A lone tyrosine stood among the glutamates, aspartates and valines of this binding site, the only aromatic side chain on an acidic patch made mostly of β-strands. The target was an Hsp20/alpha crystallin family protein from Haloarculaceae, and the binder was a nanobody.

Target sequence: MTTHHPQHEVELYREDDTYVVVAELPEAEREAIDVDWTEGHLNIAAEVNTDDRRRVVTRRLSFPKEIDPDGITATYEDDVLEVTLPIIGEGRPQALRIDVE

Starting nanobody: QVQLVESGGGSVQAGGSLRLSCAASGNKKSRRLMGWFRQAPGKEREGVAALFSLGGSTYYADSVKGRFTVSLDNAKNTVYLQMNSLKPEDTALYYCAAARYPLGRDLSDPDNYKYWGQGTQVTVSA

Structure prediction before any mutation:
Amino acid sequence: MTTHHPQHEVELYREDDTYVVVAELPEAEREAIDVDWTEGHLNIAAEVNTDDRRRVVTRRLSFPKEIDPDGITATYEDDVLEVTLPIIGEGRPQALRIDVE
Amino acid sequence: QVQLVESGGGSVQAGGSLRLSCAASGNKKSRRLMGWFRQAPGKEREGVAALFSLGGSTYYADSVKGRFTVSLDNAKNTVYLQMNSLKPEDTALYYCAAARYPLGRDLSDPDNYKYWGQGTQVTVSA
């Protein structure tokens, strides 16, 4: 029986009035996963162990709608980190905007 | 937990259409990935279609692309499989299945789904 652990990305979704960030962090230690909200950005840092390699995963995310920082929640289960970010409304984006030409 | 109840199976002539329904209950976070599988006598269970409710992305087996459509009615907590241009080869017991996330997993592999319905029979006559 062969076990496969594919390479993973962080995915951003919107569900109603929330953003949902989903990251697969295989064999991470929950206590070694750092999630914080700083200067309008969600920061994720974790050490994961895959194929006997220690890897560092870091992501810094901004969102087009205004987020309620007091309502942000994070859970880690089954090698998956889920961060839920409530949208306050149609407020200004807190990210630096780059025009697409 | 999650309960899944399929309906809409039956008999139809080749070229016909059927719409399967999967009524879902229980924790929505545990069933964001919903899949349809089928098993014909003497064959292994195979993935048919799947839908991930965050963002609405879909998967279809090559054998059903262009003929089958998976969709979600959030108000009714029901996932549908619209099956058009049915062939005798589509005859099988069809199952609804659920999991939390797709994240790089083979959506056609039944081992990646945690919750299962009891199945509904589809029979397509020549």
């Amino acid at each position: 029986m062969t076990t496969h652990h594919p390479q993973h990305e962080v995915e951003l979704y919107r569900e109603d009035d929330t953003y949902v960030v989903v990251a697969e962090l295989p064999e991470a230690e929950r206590e070694a996963i750092d999630v914080d909200w700083t200067e309008g950005h969600l920061n994720i840092a974790a050490e994961v162990n895959t194929d006997d390699r220690r890897r560092v995963v870091t992501r810094r995310l901004s969102f087009p709608k205004e987020i309620d920082p007091d309502g942000i929640t994070a859970t880690y289960e089954d090698d998956v980190l889920e961060v839920t970010l409530p949208i306050i409304g149609e407020g200004r984006p807190q990210a630096l905007r780059i025009d697409v030409e | 937990q999650v309960q899944l109840v399929e309906s809409g199976g039956g008999s139809v002539q080749a070229g016909g259409s059927l719409r399967l329904s999967c009524a879902a209950s229980g924790n929505k976070k545990s069933r964001r990935l919903m899949g349809w599988f089928r098993q014909a006598p003497g064959k292994e269970r195979e993935g048919v279609a799947a839908l991930f409710s965050l963002g609405g992305s879909t998967y279809y087996a090559d054998s059903v692309k262009g003929r089958f459509t998976v969709s979600l009615d959030n108000a009714k907590n029901t996932v549908y499989l619209q099956m058009n241009s049915l062939k005798p080869e589509d005859t099988a017991l069809y199952y609804c299945a659920a999991a939390r996330y797709p994240l790089g997993r083979d959506l056609s592999d039944p081992d990646n789904y945690k919750y299962w319905g009891q199945g509904t029979q589809v029979t397509v006559s020549a």

All structures and outcomes here were computed, with a structure prediction model scoring each interface, and none was confirmed by experiment. Residues are numbered sequentially along each chain, not by an antibody scheme.

In the starting model, the nanobody's CDR2 loop laid Phe52 and Leu54 against that tyrosine, target Tyr13. From CDR1, Arg32 formed salt bridges with target Glu15 and Glu82, while Tyr101 and Leu103 of CDR3 covered target Val22 and Val80. Each round mutated the running best and was judged against it.

Round 1 changed Arg100 to Val and Leu103 to Phe in CDR3. The arginine had formed salt bridges with target Glu77 and Glu82, and the leucine had rested on target Val22, Glu24 and Val80. The variant outperformed the start in silico and became the running best. Val100 lay against target Glu77, Asp78 and Val80, while Phe103 kept the leucine's partners. Nonpolar cover around Val80 may have been worth more than the lost salt bridges.

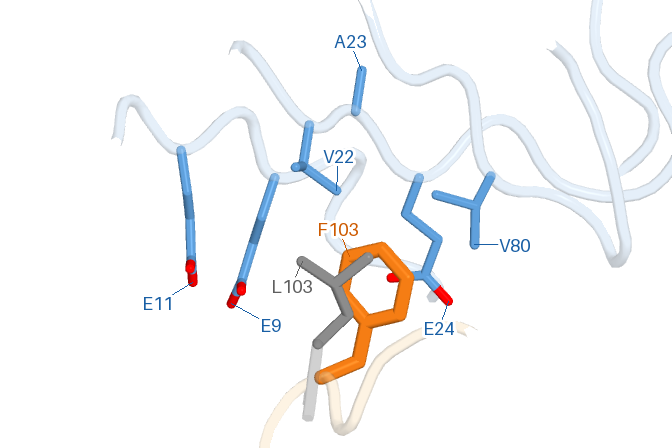
Leu103 to Phe near target Val22, Glu24 and Val80, with the old side chain gray, the new one orange and target residues blue. Throughout, dashed lines are the polar contacts of just the one model drawn; the text follows the consensus of the predictions, so the two can differ.

Round 2 paired Ser30 to Thr in CDR1 with Leu54 to Pro in CDR2. The serine had hydrogen-bonded to target Glu77, and the leucine had touched target Tyr13, Glu15 and Val20. This design was predicted to bind far worse and was dropped. It could not be placed reliably on the target, so no contacts showed which mutation was responsible.

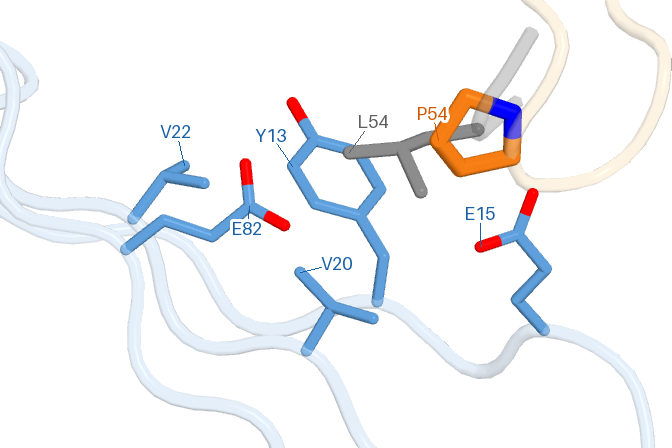
Leu54 to Pro beside target Tyr13, Glu15 and Val20.

In round 3, Val100 went back to Arg and Tyr101 became Arg. The valine had contacted target Glu77, Asp78 and Val80. The tyrosine had hydrogen-bonded to target Glu11 and Tyr13 and leaned on Tyr13, Val22 and Val80. The pair was inferior by the score and was not kept. Arg100 regained its salt bridges and Arg101 made one with target Glu11, but position 101 lost both target valines. Opposite charge apparently did not make up for that packing.

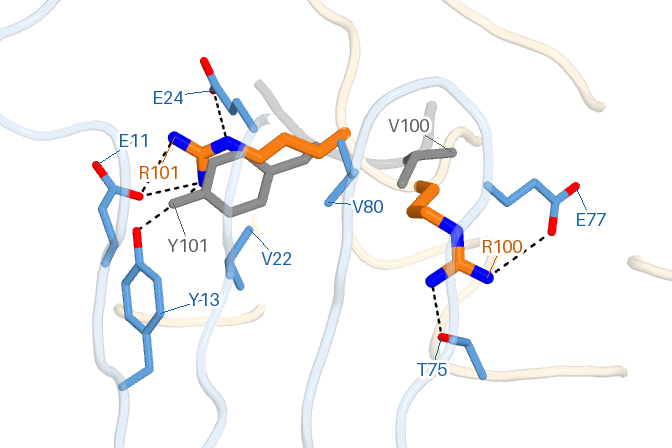
Val100 to Arg and Tyr101 to Arg among target Glu11, Tyr13, Val22, Glu77 and Val80.

Round 4 changed Val100 to Ile and Tyr101 to Val, starting from those same contacts. The variant underperformed in silico, leaving the running best in place. Ile100 touched target Asp78 and Val80 but no longer Glu77. Val101 retained target Val22 and Val80 while losing Glu11 and Tyr13, which suggested that this position benefited from a polar group as well as packing.

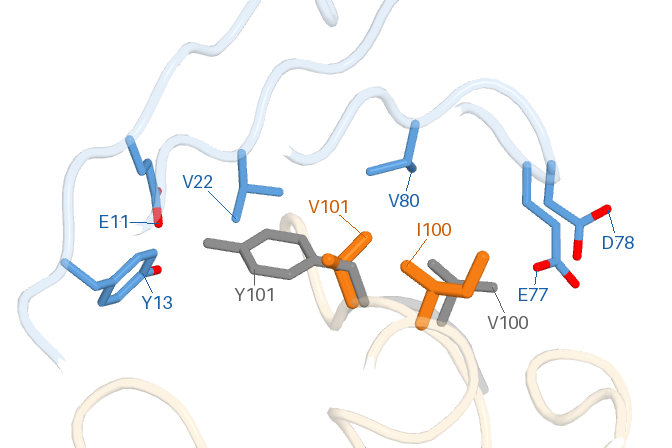
Val100 to Ile and Tyr101 to Val with target Glu11, Tyr13, Val22, Asp78 and Val80.

Round 5 combined Lys29 to Glu in CDR1 with Tyr101 to His. The lysine had hydrogen-bonded to target Thr73 and Thr84 and lain along Thr75 and Glu82, while the tyrosine had linked target Glu11 and Tyr13 to the valines. Predicted binding improved, and both mutations were carried forward. His101 kept the Glu11 hydrogen bond and the Val22 contact, plausibly because its small polar ring could supply both. Glu29 still touched target Thr75 and Glu82, but put like charges close together. The contacts did not readily explain the gain.

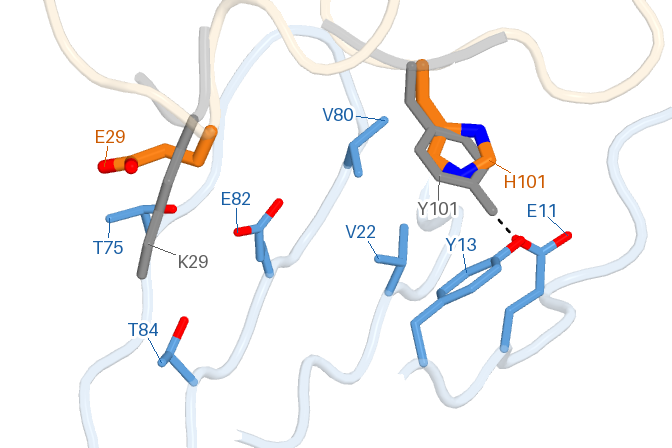
Lys29 to Glu and Tyr101 to His near target Glu11, Val22, Thr75 and Glu82.

Round 6 took Ser30 to Ala and Leu54 to Phe, replacing the hydroxyl that bonded to target Glu77 and the side chain over target Tyr13, Glu15 and Val20. The result was far inferior by the score and was discarded. No dependable binding geometry emerged. Alanine cannot make the serine's side-chain hydrogen bond, but this round alone could not separate the two mutations.

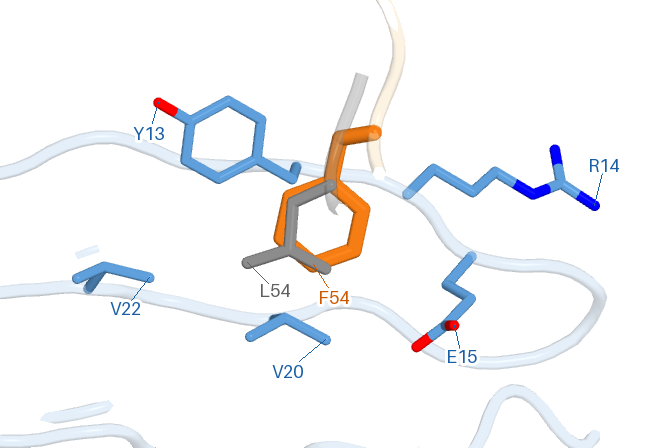
Leu54 to Phe with target Tyr13, Arg14, Glu15, Val20 and Val22.

Round 7 changed only Ala99 to Gly, at a CDR3 position with no lasting target contact. The variant was level with the running best in silico and was not adopted. Gly99 also stayed clear of the target, and the contacts that shifted elsewhere brought no net benefit.

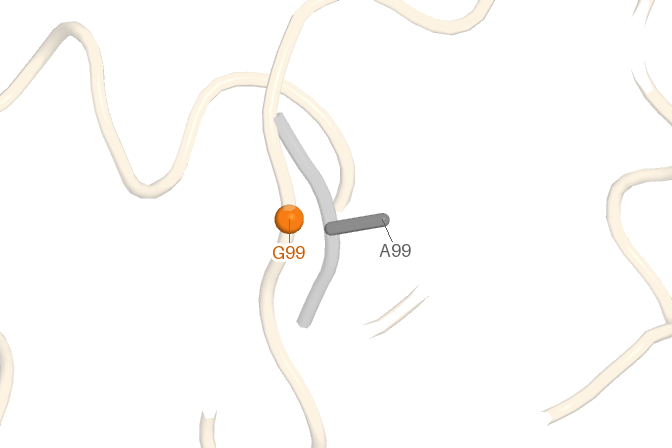
Ala99 to Gly, with no target residue near enough to draw.

Round 8 introduced Gly104 to Arg and Asp109 to Asn, where neither CDR3 residue had steadily touched the target. Predicted binding stayed about the same, and the running best stood. Arg104 formed salt bridges with target Glu9 and Glu24, Asn109 found no partner, and the backbone of binder Phe103 lost a hydrogen bond to target His4. Salt bridges often gain little at a surface because the charges must give up water, which may have applied here.

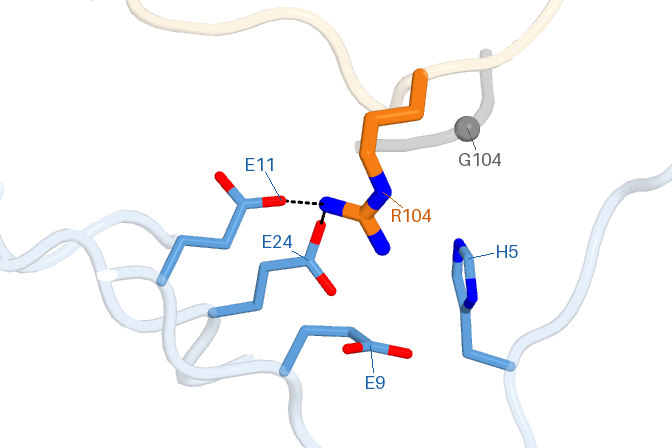
Gly104 to Arg near target His5, Glu9, Glu11 and Glu24.

Round 9 returned Phe103 to Leu. The phenylalanine had covered target Val22, Glu24 and Val80, with its backbone bonded to His4. The two designs were comparable by the score, and Phe103 stayed. Leu103 held only Glu24 and Val80, which seemed to suffice. This hinted that Val100 had mattered more in round 1, although the surrounding sequence had since changed.

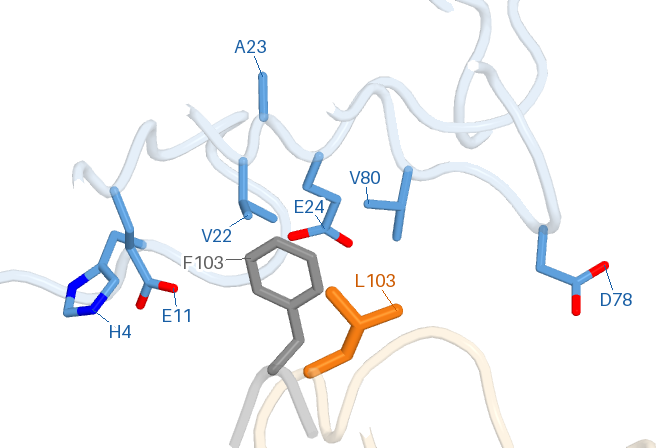
Phe103 to Leu among target His4, Val22, Glu24 and Val80.

Round 10 changed Lys28 to Leu in CDR1 and Phe103 to Met. The lysine had only grazed target Glu15, whereas the ring had sat on target Val22, Glu24 and Val80. The variant underperformed by a wide margin in silico and was set aside. Its placement was too uncertain to interpret, leaving both the lost positive charge and the more flexible methionine as possible causes.

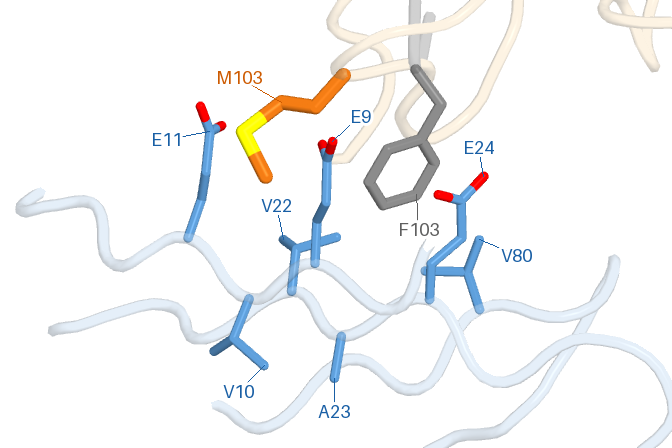
Phe103 to Met alongside target Glu9, Glu11, Val22, Glu24 and Val80.

Round 11 made Leu54 to Phe by itself, where the leucine had met target Tyr13, Glu15 and Val20. This design was predicted to bind better and became the running best. Phe54 kept the same partners, and its broad ring probably covered them more fully. Binder Phe103 also reached target Glu9 and Glu11, while losing its bond to His4. Since round 6 differed only by Ser30 to Ala, that mutation now appeared responsible for the earlier collapse.

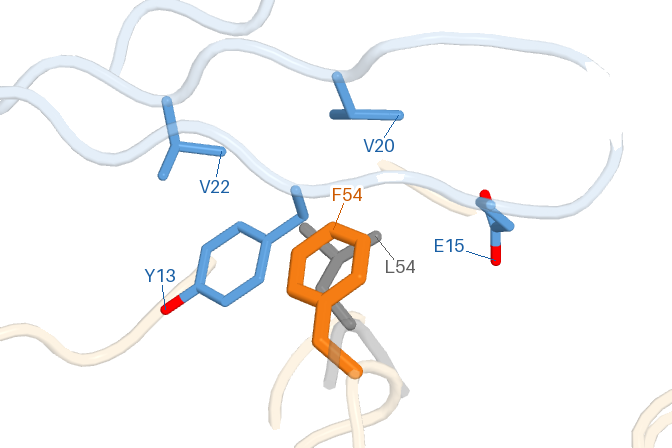
Leu54 to Phe against target Tyr13, Glu15, Val20 and Val22.

In round 12, Ser30 became Asn and Val100 became Ser. The old serine had bonded to target Glu77, and the valine had pressed against target Glu77 and Val80. By the score the variant was far inferior, and it was dropped. Asn30 preserved the hydrogen bond, but Ser100 merely brushed target Asp78 and Val80. Lost nonpolar packing at position 100 was the likelier cause, though it was not tested alone.

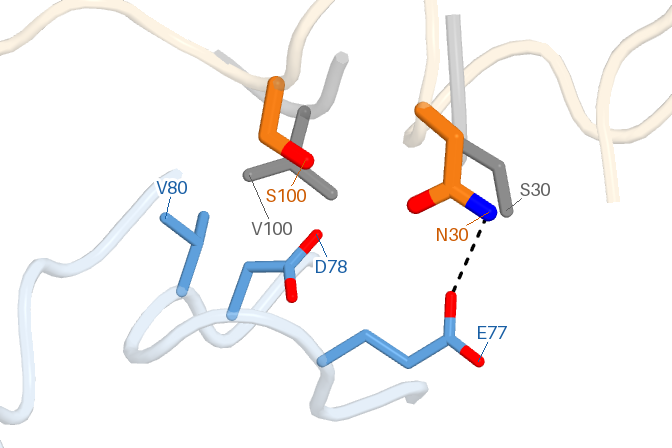
Ser30 to Asn and Val100 to Ser near target Glu77, Asp78 and Val80.

Round 13 changed Phe103 to Tyr and Lys114 to Ile in CDR3. The ring had spanned target Glu9, Glu11, Val22, Ala23, Glu24 and Val80, and the lysine had formed salt bridges with target Glu77 and Asp78. Predicted binding was much worse, so neither mutation was kept. The model found no trustworthy arrangement for the complex. Isoleucine could not replace the salt bridges, and the added hydroxyl may have fitted poorly.

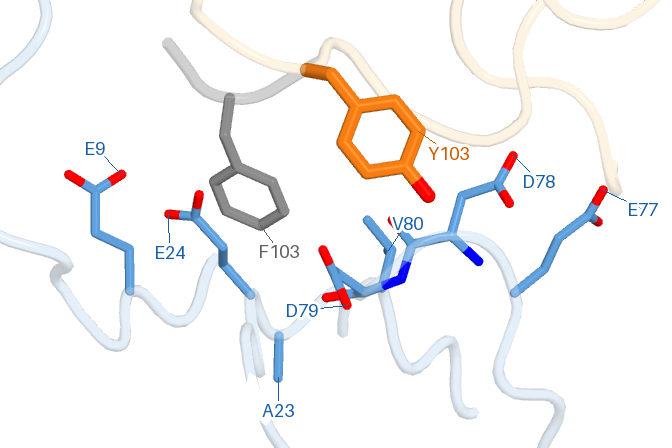
Phe103 to Tyr, laid onto the earlier design's pose, near target Glu9, Glu24, Asp78 and Val80.

Round 14 took Phe54 back to Leu and Lys114 to His, altering the ring on target Tyr13, Glu15 and Val20 and the charge beside target Glu77 and Asp78. The design underperformed in silico and was not retained. Leu54 kept the same neighbors, while His114 touched Asp78 without a salt bridge, and binder Arg105 paired with that aspartate instead. Undoing round 11 could have explained the decline, so the histidine's share was unclear.

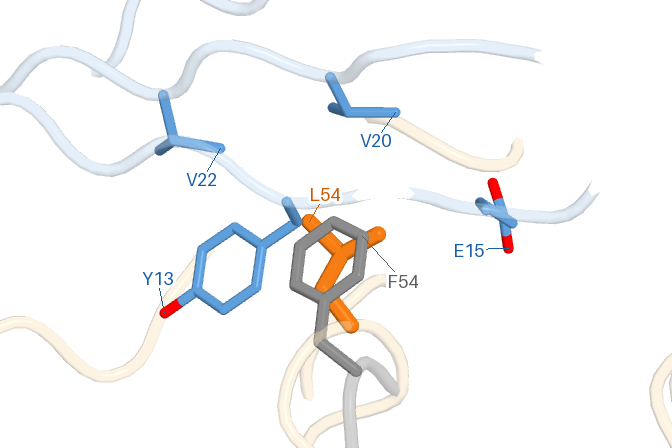
Phe54 to Leu beside target Tyr13, Glu15, Val20 and Val22.

Round 15 joined Phe52 to Val with Gly104 to Arg. Neither old residue had a persistent target contact in the running best. The variant proved superior by the score, and both mutations were carried forward. Val52 remained off the target, Arg104 formed a salt bridge with target Glu9, and binder Arg105 gained a hydrogen bond to the backbone of target Asp78. These contacts may have helped, but Arg104 had brought no gain in round 8, so an indirect effect of Val52 was also possible.

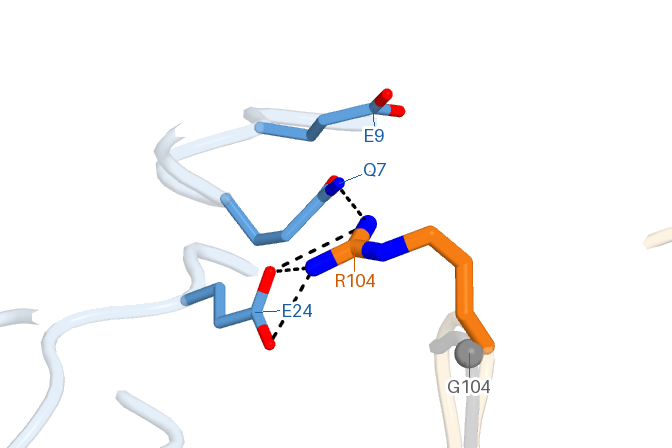
Gly104 to Arg with target Gln7, Glu9 and Glu24.

Round 16 changed Gly55 to Ala in CDR2 and Lys114 to Asn. The glycine had made glancing contact with target Tyr13, and the lysine had bridged target Glu77 and Asp78. The pair was predicted to bind far worse and was discarded. Without a credible complex, the reason remained a guess: the acidic pair had lost a positive partner, and the new methyl group may have crowded CDR2.

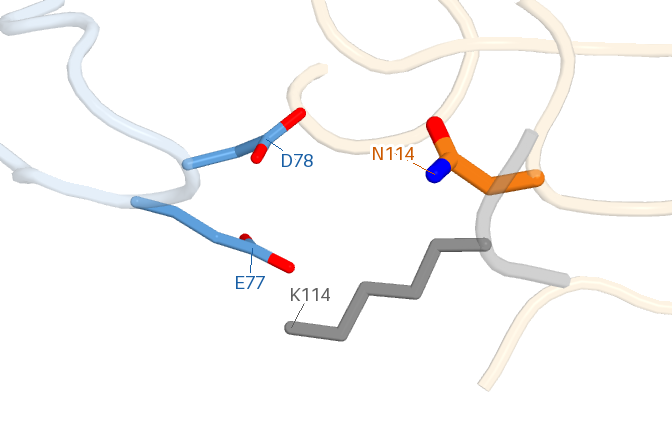
Lys114 to Asn next to target Glu77 and Asp78.

Round 17 tested Asp109 to Asn alone, at a position lacking any stable target contact. It matched the running best in silico, and Asp109 was retained. Asn109 likewise engaged nothing, suggesting that removing a negative charge outside the contact area did little, even against so acidic a target.

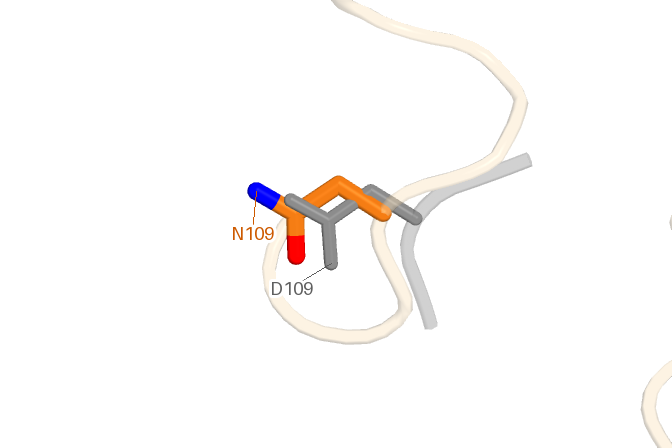
Asp109 to Asn, with no target residue within drawing distance.

Round 18 changed Glu29 to Arg and Phe54 to Pro. The glutamate had lain on target Thr75 and the like-charged Glu82, and the ring on target Tyr13, Glu15 and Val20. The variant was inferior by the score and was not kept. Arg29 formed a salt bridge with Glu82 and hydrogen bonds to target Thr73, Thr75 and Thr84. However, Pro54 lost Val20, and binder Arg105 lost its bond to target Asp78. Reduced packing at position 54 plausibly outweighed the new polar network.

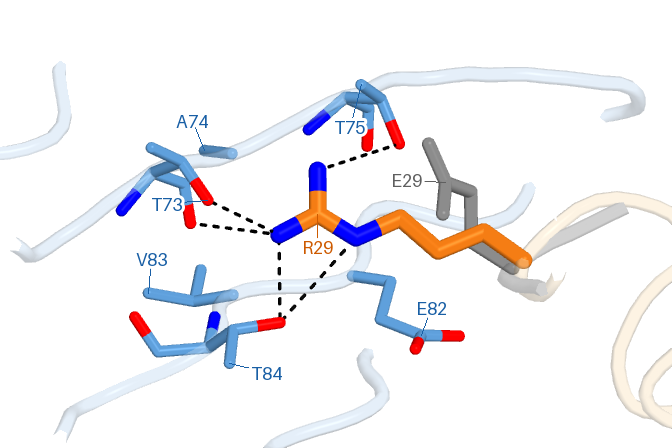
Glu29 to Arg among target Thr73, Thr75, Glu82 and Thr84.

The best design overall came from round 15 and was predicted to bind far better than the start, with a confidently modelled interface. It carried Lys29 to Glu, Phe52 to Val, Leu54 to Phe, Arg100 to Val, Tyr101 to His, Leu103 to Phe and Gly104 to Arg.

Final nanobody: QVQLVESGGGSVQAGGSLRLSCAASGNKESRRLMGWFRQAPGKEREGVAALVSFGGSTYYADSVKGRFTVSLDNAKNTVYLQMNSLKPEDTALYYCAAAVHPFRRDLSDPDNYKYWGQGTQVTVSA

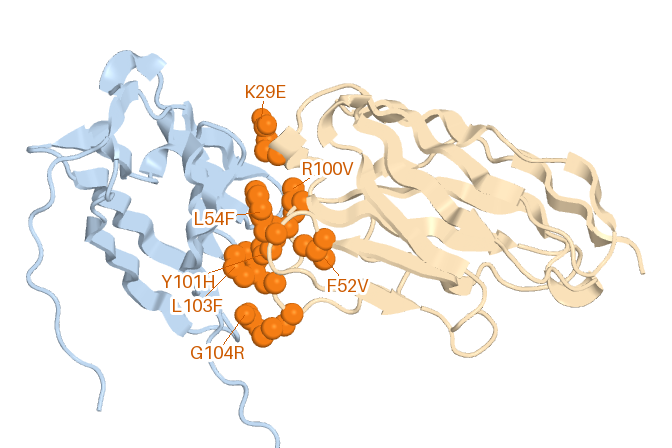
The whole final complex, with the target pale blue, the binder pale orange and side chains that differ from the start as orange spheres.

The predictions favored a binder that covered the few nonpolar spots on this acidic surface. The clearest preference was phenylalanine at binder position 54, over target Tyr13 and Val20, the only gain traced to a single mutation. The better designs also had a compact nonpolar valine at 100 against target Val80, and a histidine at 101 that both touched target Val22 and hydrogen-bonded to Glu11. Position 103 accepted either phenylalanine or leucine.

Around that core, the predictions favored keeping polar partners for the target's acids: binder Ser30 and Tyr115 for Glu77, Lys114 for Glu77 and Asp78, Lys28 and Arg32 for Glu15, and possibly Arg104 for Glu9. Of these, Arg32 and Tyr115 were never varied. The changes to avoid, judged mostly from paired mutations, were replacing Ser30 or Lys114, putting proline at 54, and putting serine at 100. Extra positive charge was no dependable route to better predicted binding, especially when it came at the expense of packing on the target's valines.